Substitutions in a nanobody against a winged helix-turn-helix protein

The starting design is a 118-residue nanobody (VHH) set against a largely helical surface of a winged helix-turn-helix domain-containing protein from Burkholderiales. All structures and effects on binding are computed, not measured.

Target sequence: MTTPDDKRKALASILAAHPGNSCTVQCVRIRAALSQFSLTTFEAMRQLDVYDPRARVLQLRNAGESITTTWTRIATESGDLHRVGVYVLATGAPR

Starting design: EVQLVESGGGVVQPGGSLRLSCAASGFTFSSYWMYWYRQAAGIERELIATISTAGVGMYVDSVKGRFTISRDNSENTMYLQMNSLRAEDTGLYYCARDDIREVDNLYWGQGTLVTVSS

The two are predicted to dock like this:
């Protein structure tokens, strides 16, 4: 079972292993993260240094990856609920 | 065991072309994204291109429009066509396969040297 601290360490390791700011490198980082756990847009931006996670996931889908978006709600400082996308790589067997 | 063997490097003048090959063995080649990295002297290896299992290539900005990555799954071989070569493209070119579940466990070839000089 992955703890929040274990996930943070794994994301930091992915960023260190795939440095750079190109869209391609950002896709590589997201794909590596998704192989291990689900990934929120917030985690992609802050812990994988990905500027536009939605655009990168579209690129990954166009490259043939089966990525599902689910949604969760997070309360902001103002008390408003905001929807946050959660990406999951489809890894299940077809039957 | 996993083996990756790069070839096709050489000396070329600016504006010239080279085609690199990466022969793969020891794993199901068609099931993995494959990568090209390069390393100039005194600099860390940098990713320059990747190709998905579906054959879709993606590139960093410095090579986009000049380099084309491709794969032939029946021959277990990946290619990098390099056109309009510049002096800054000089370096050792590696193919790589990662294990996306073990991000620090990249499998590397020995590299093939590309020298772009006038």
């Amino acid at each position: 079972m992955t703890t929040p601290d274990d996930k943070r360490k794994a994301l930091a390791s992915i960023l260190a292993a795939h440095p750079g700011n190109s869209c391609t490198v950002q896709c590589v980082r997201i794909r590596a993260a998704l192989s291990q756990f689900s990934l929120t847009t917030f985690e992609a931006m802050r812990q994988l240094d990905v500027y536009d996670p939605r655009a990168r996931v579209l690129q990954l889908r166009n490259a043939g990856e089966s990525i599902t978006t689910t949604w969760t709600r997070i309360a902001t400082e103002s008390g408003d609920l905001h929807r946050v996308g959660v990406y999951v790589l489809a890894t299940g067997a077809p039957r | 065991e996993v083996q990756l063997v790069e070839s096709g490097g050489g000396v070329v003048q600016p504006g010239g072309s080279l085609r690199l090959s990466c022969a793969a063995s020891g794993f199901t080649f068609s099931s993995y994204w494959m990568y090209w990295y390069r390393q100039a002297a005194g600099i860390e290896r940098e990713l320059i291109a990747t190709i998905s299992t579906a054959g879709v290539g993606m590139y960093v900005d410095s090579v986009k429009g000049r380099f084309t990555i491709s794969r032939d799954n029946s021959e277990n071989t990946m290619y990098l066509q390099m056109n309009s070569l510049r002096a800054e493209d000089t370096g050792l070119y590696y193919c790589a396969r990662d294990d996306i579940r073990e991000v620090d466990n990249l499998y590397w070839g020995q590299g093939t040297l590309v020298t772009v000089s006038s």

Numbering is sequential along each chain and follows no antibody scheme. In the binder's CDR1, W33 lies against target R31, L60, A63 and E65, and Y35 rests on target V28. In CDR2, S52 and V56 meet target A63, while M58 and Y59 sit by target T24. Framework L47 and V60 touch target V25 and S22, respectively. CDR3 reaches target S35 through I100, and the helix carrying target S13 and I14 through V103 and D104. Each variant is compared with its parent, the best design so far.

1. Consider M58E, which is predicted to worsen binding greatly. In the parent, binder M58 packs against target T24, C27 and Q59; with glutamate, the model finds no reliable pose. A charged carboxylate is probably a poor replacement for a flexible, nonpolar side chain on this uncharged patch. The starting design remains the parent.

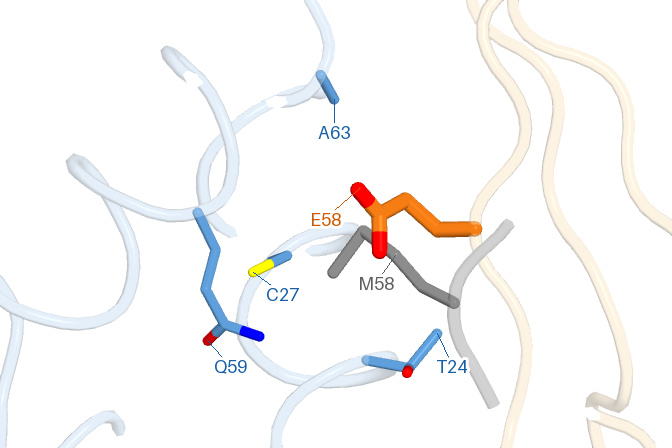
M58E, with the old side chain in gray, the new one in orange, and target T24, C27, Q59 and A63 in blue. The close-ups each come from a single predicted structure, whose polar contacts are dashed; a bond that most other predictions lack is treated as absent in the text.

2. The binder is changed by W33I, and severe impairment is predicted. The parent's indole spans target R31, L60, A63 and E65 and hydrogen-bonds to E65. The variant cannot be placed with confidence. Isoleucine keeps the hydrophobicity but lacks the broad face and the ring NH, either of which may matter. W33 stays.

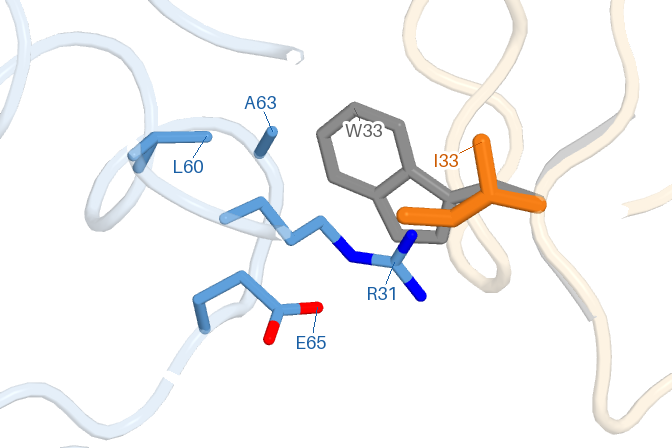
W33I laid onto the parent's pose, with target R31, L60, A63 and E65.

3. According to the structural model, M58G sharply decreases binding. Glycine leaves no side chain to cover target T24, C27 and Q59, and the pose becomes uncertain. Since no charge is introduced here, the methionine's own packing appears to count. M58 is kept.

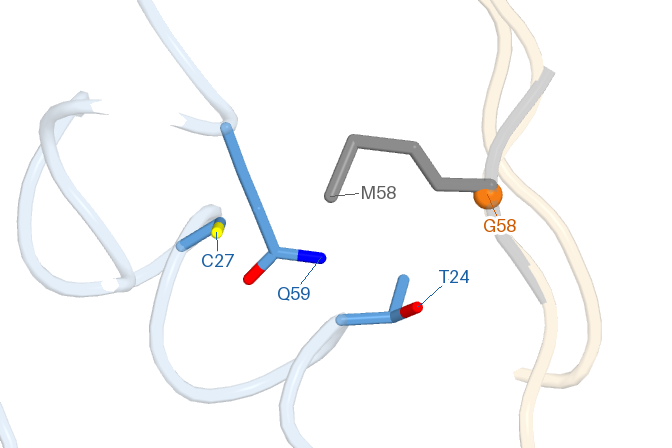
M58G laid onto the parent's pose, with target T24, C27 and Q59.

4. From what the model says, A54W likely diminishes binding by a wide margin. Binder A54, in CDR2, only grazes target A63, and no dependable pose emerges with tryptophan. There may be too little room for a large ring near the end of this target helix. The variant is dropped.

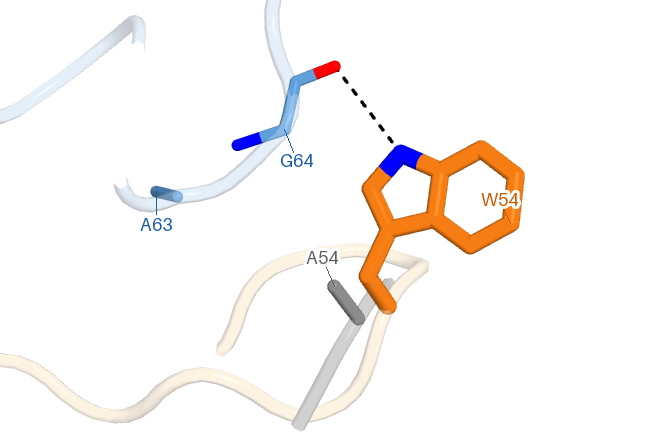
A54W beside target A63 and G64.

5. Consider T50I, which makes predicted binding much worse. Binder T50, in CDR2, has only marginal contact with target T24, and the variant has no well-defined placement. Extra bulk or the missing hydroxyl could be responsible, but the contacts do not explain so large an effect. T50 stays.

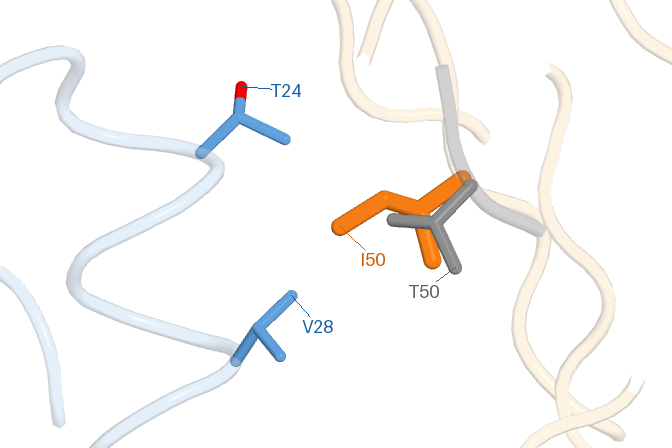
T50I beside target T24 and V28.

6. The binder is changed by I100V, with no net effect on predicted binding. Binder I100 packs against target S35 and hydrogen-bonds to it through the backbone. Valine keeps the packing without that bond and also touches target R95, while binder M58 loses contact with target Q59. Gains and losses seem to cancel, and the parent is unchanged.

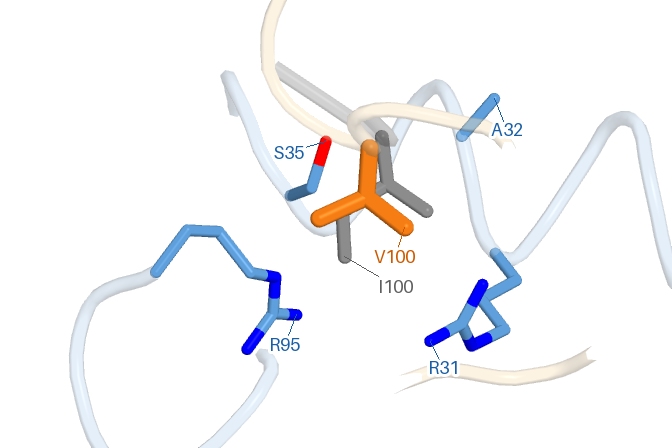
I100V among target R31, A32, S35 and R95.

7. According to the structural model, Y35R/R101Y greatly decreases binding. In the parent, binder Y35 rests on target V28, and R101 in CDR3 brushes target S35 and Q36. The variant yields no trustworthy pose. Arginine may be ill suited to a site near nonpolar V28 and positive R31 of the target, but neither substitution can be blamed alone. Both are dropped.

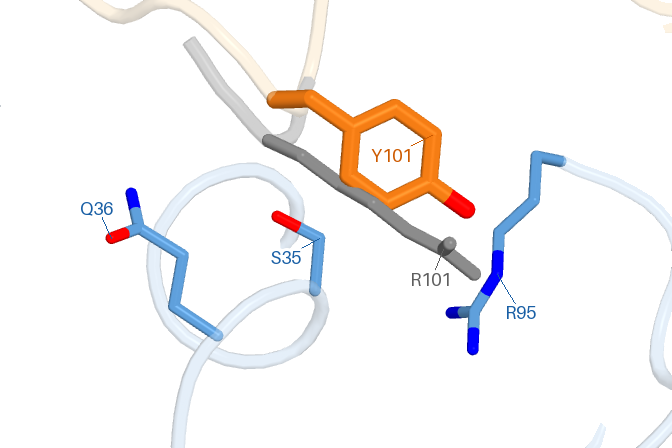
R101Y beside target S35, Q36 and R95.

8. The model suggests that W33M/Y59F diminishes binding severely. The parent's W33 covers the target patch around L60, and its Y59 hydrogen-bonds to target T24; the variant's contacts are unresolved. The Y59 bond uses the backbone, which phenylalanine retains, so losing the indole is the more plausible cause, though the pair does not isolate it. Neither is kept.

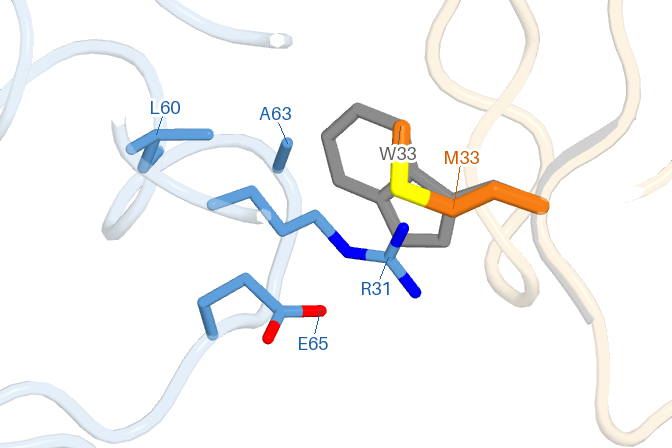
W33M laid onto the parent's pose, with target R31, L60, A63 and E65.

9. Consider W33Y/V56W, which is expected to weaken binding greatly. Binder W33 and V56 both touch target A63 in the parent, and the variant has no convincing pose. Tyrosine may not reproduce the indole's bond to target E65, or the new tryptophan may crowd A63. The effects cannot be separated, and the parent stands.

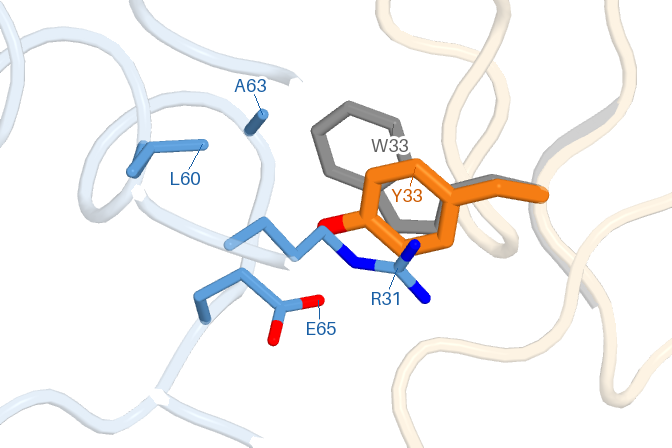
W33Y laid onto the parent's pose, with target R31, L60, A63 and E65.

10. The binder is changed by V103P, and predicted binding is enhanced. Valine lies against target S13 and I14, whereas proline packs against target A32 and Q36 and accepts a backbone hydrogen bond from target H18. Binder L106 also settles onto H18, while I100 loses its backbone bond to target S35. Proline restricts the backbone and may favor a CDR3 shape that fits this surface better. This variant becomes the parent.

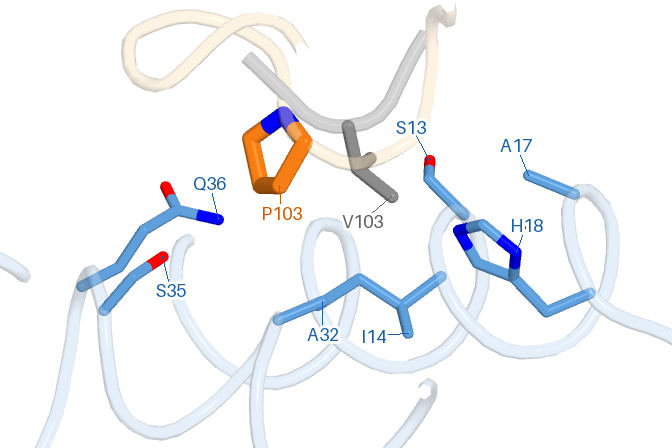
V103P among target S13, I14, H18, A32 and Q36.

11. According to the structural model, Y35E strongly decreases binding. The parent's tyrosine ring covers target V28, and the variant cannot be positioned reliably. Although target R31 is nearby, a possible charge pair apparently does not make up for the ring on a nonpolar side chain. Y35 is kept.

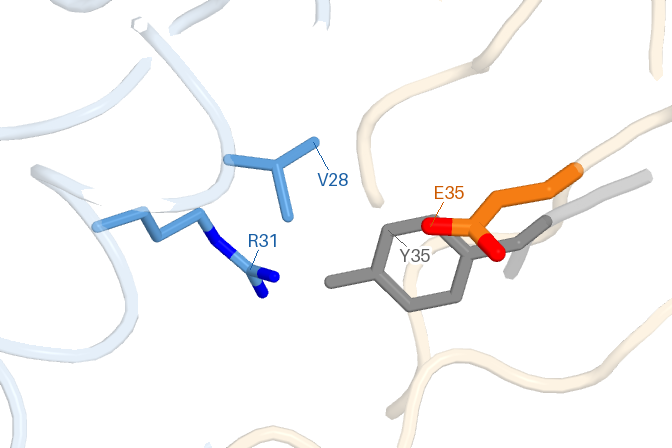
Y35E beside target V28 and R31.

12. From what the model says, W33H likely makes binding far weaker. Histidine is aromatic and can donate a hydrogen bond, as tryptophan does to target E65, yet no credible pose results. Its ring is probably too small to span target R31, L60 and A63 as well. Every replacement tried here is consistent with a need for the full indole, and W33 stays.

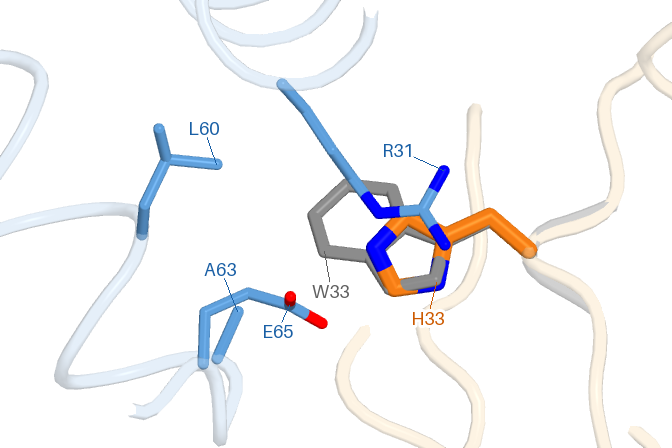
W33H laid onto the parent's pose, with target R31, L60, A63 and E65.

13. Consider E102R/N105G, which improves predicted binding. Neither CDR3 position holds a steady target contact in the parent; afterward R102 still has none, and G105 just brushes target A17. Elsewhere, binder Y35 gains packing against target H18, and T50 against target V28. Binder D98 trades a salt bridge with target R31 for a hydrogen bond to H18. The benefit seems indirect, perhaps through loop shape or charge, and cannot be assigned to either substitution. Both are carried forward.

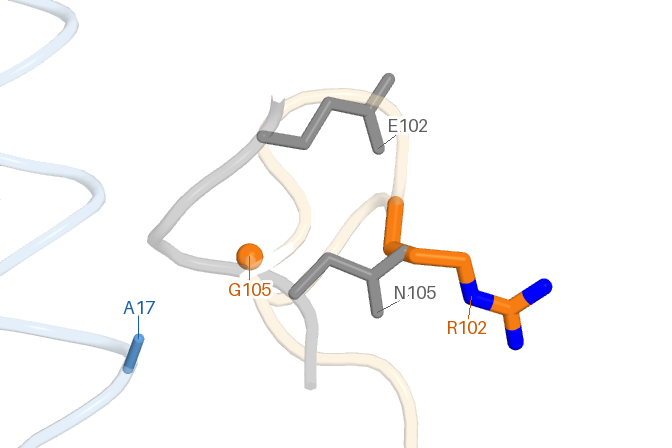
N105G and E102R, with target A17.

14. The binder is changed by D104G, and the computed result is stronger binding. In the current parent, D104 only skims target A17, whereas G104 makes a backbone hydrogen bond to target H18. Binder D98 regains its salt bridge with target R31, Y35 hydrogen-bonds to the same arginine, and P103 gains packing against target A10. In exchange, Y35 and D98 release H18, and T50 leaves target V28. Glycine's flexibility plausibly lets the backbone engage H18, freeing those side chains for R31. This variant becomes the parent.

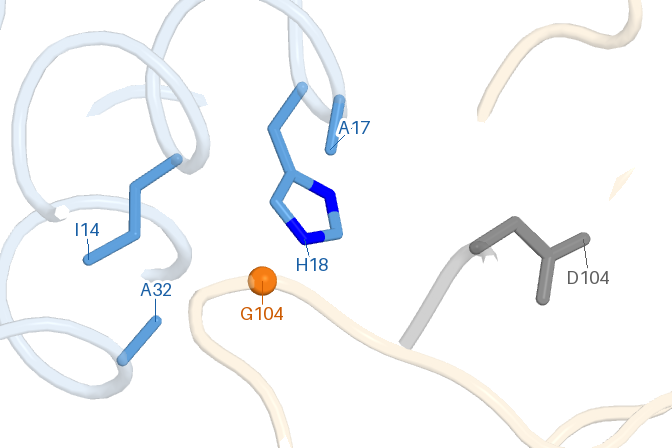
D104G, with the previous binder laid onto the new pose, near target I14, A17, H18 and A32.

15. According to the structural model, Y35G greatly decreases binding. Tyrosine packs against target V28 and hydrogen-bonds to target R31, while glycine holds no lasting contact. Binder Y37 also loses its hydrogen bond to target H18, and P103 loses its packing against target A10 and its backbone bond to target S13. Renewed contact between binder I100 and target S35 does not compensate. The ring appears to support the surrounding interface too, and Y35 is kept.

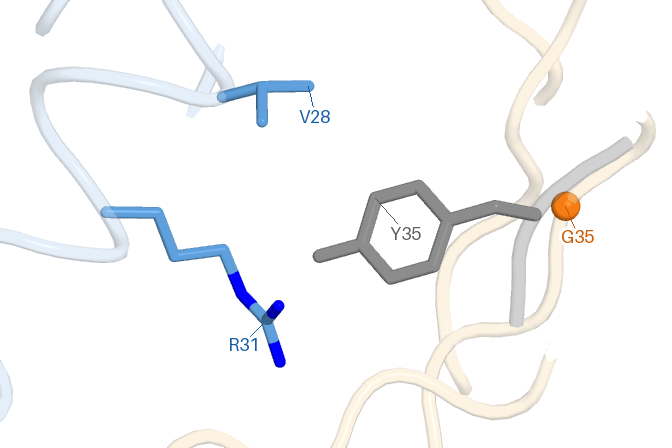
Y35G beside target V28 and R31.

16. The model indicates that M58H likely diminishes binding sharply. Where methionine packs against target T24, C27 and Q59, histidine makes only glancing contact with T24, Q59 and A63. Hydrogen bonds from binder Y35, P103 and G104 to target R31, S13 and H18, respectively, also disappear. Together with the glutamate and glycine variants, this suggests that the site prefers a long, pliable, nonpolar side chain. M58 stays.

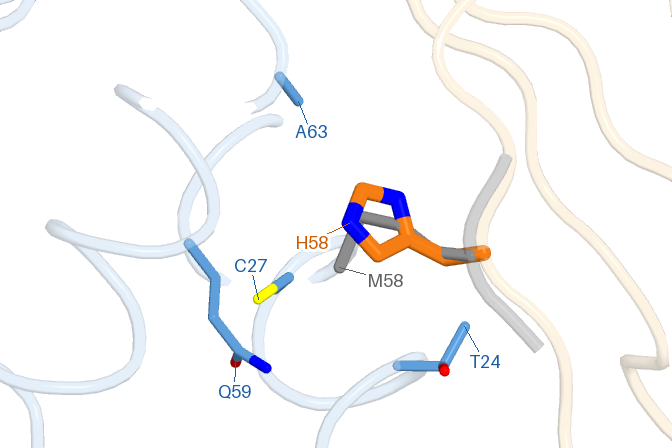
M58H beside target T24, C27, Q59 and A63.

17. Consider V56I, which leaves predicted binding about the same. Valine and isoleucine both rest on target A63, and the added carbon finds no new partner. Either branched nonpolar residue seems adequate, and the parent keeps V56.

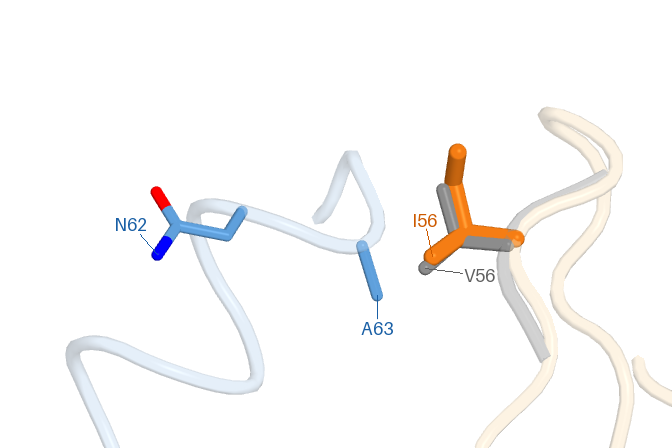
V56I beside target N62 and A63.

The best design is variant 14, which carries E102R/V103P/D104G/N105G. It is predicted to bind far better than the starting design, and its interface is modelled with confidence.

Final design: EVQLVESGGGVVQPGGSLRLSCAASGFTFSSYWMYWYRQAAGIERELIATISTAGVGMYVDSVKGRFTISRDNSENTMYLQMNSLRAEDTGLYYCARDDIRRPGGLYWGQGTLVTVSS

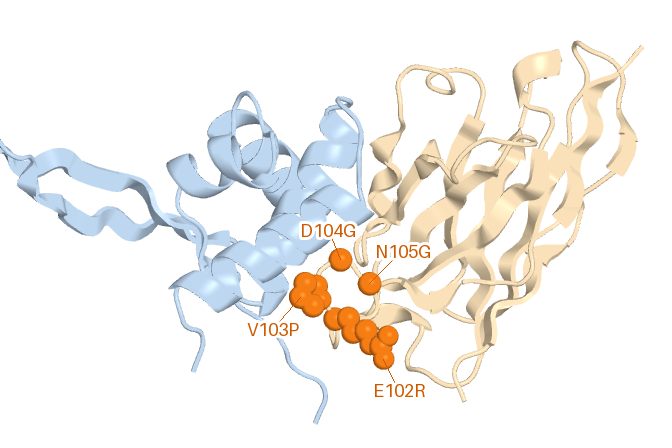
The final complex, with the target in pale blue, the binder in pale orange, and side chains that differ from the start as orange spheres.

Against this target, the predictions favor an interface carried by binder W33, Y35 and M58. Position 33 calls for an indole that covers target R31, L60 and A63 and bonds to E65. Position 35 suits a tyrosine, which both packs against target V28 and bonds to R31. Position 58 favors a flexible nonpolar chain across target T24, C27 and Q59.

In CDR3, the predictions favor proline at 103 followed by glycine, an arrangement in which the backbone bonds to target S13 and H18 and the proline rests on A10 and I14. Binder Y37 and L106 also engage target H18, and D98 pairs with target R31. The evidence supports R102 and G105 only as a pair. Valine and isoleucine appear interchangeable at binder positions 56 and 100. The changes to avoid, by these predictions, are smaller side chains at 33, glutamate or glycine at 35 or 58, histidine at 58, isoleucine at 50 and tryptophan at 54.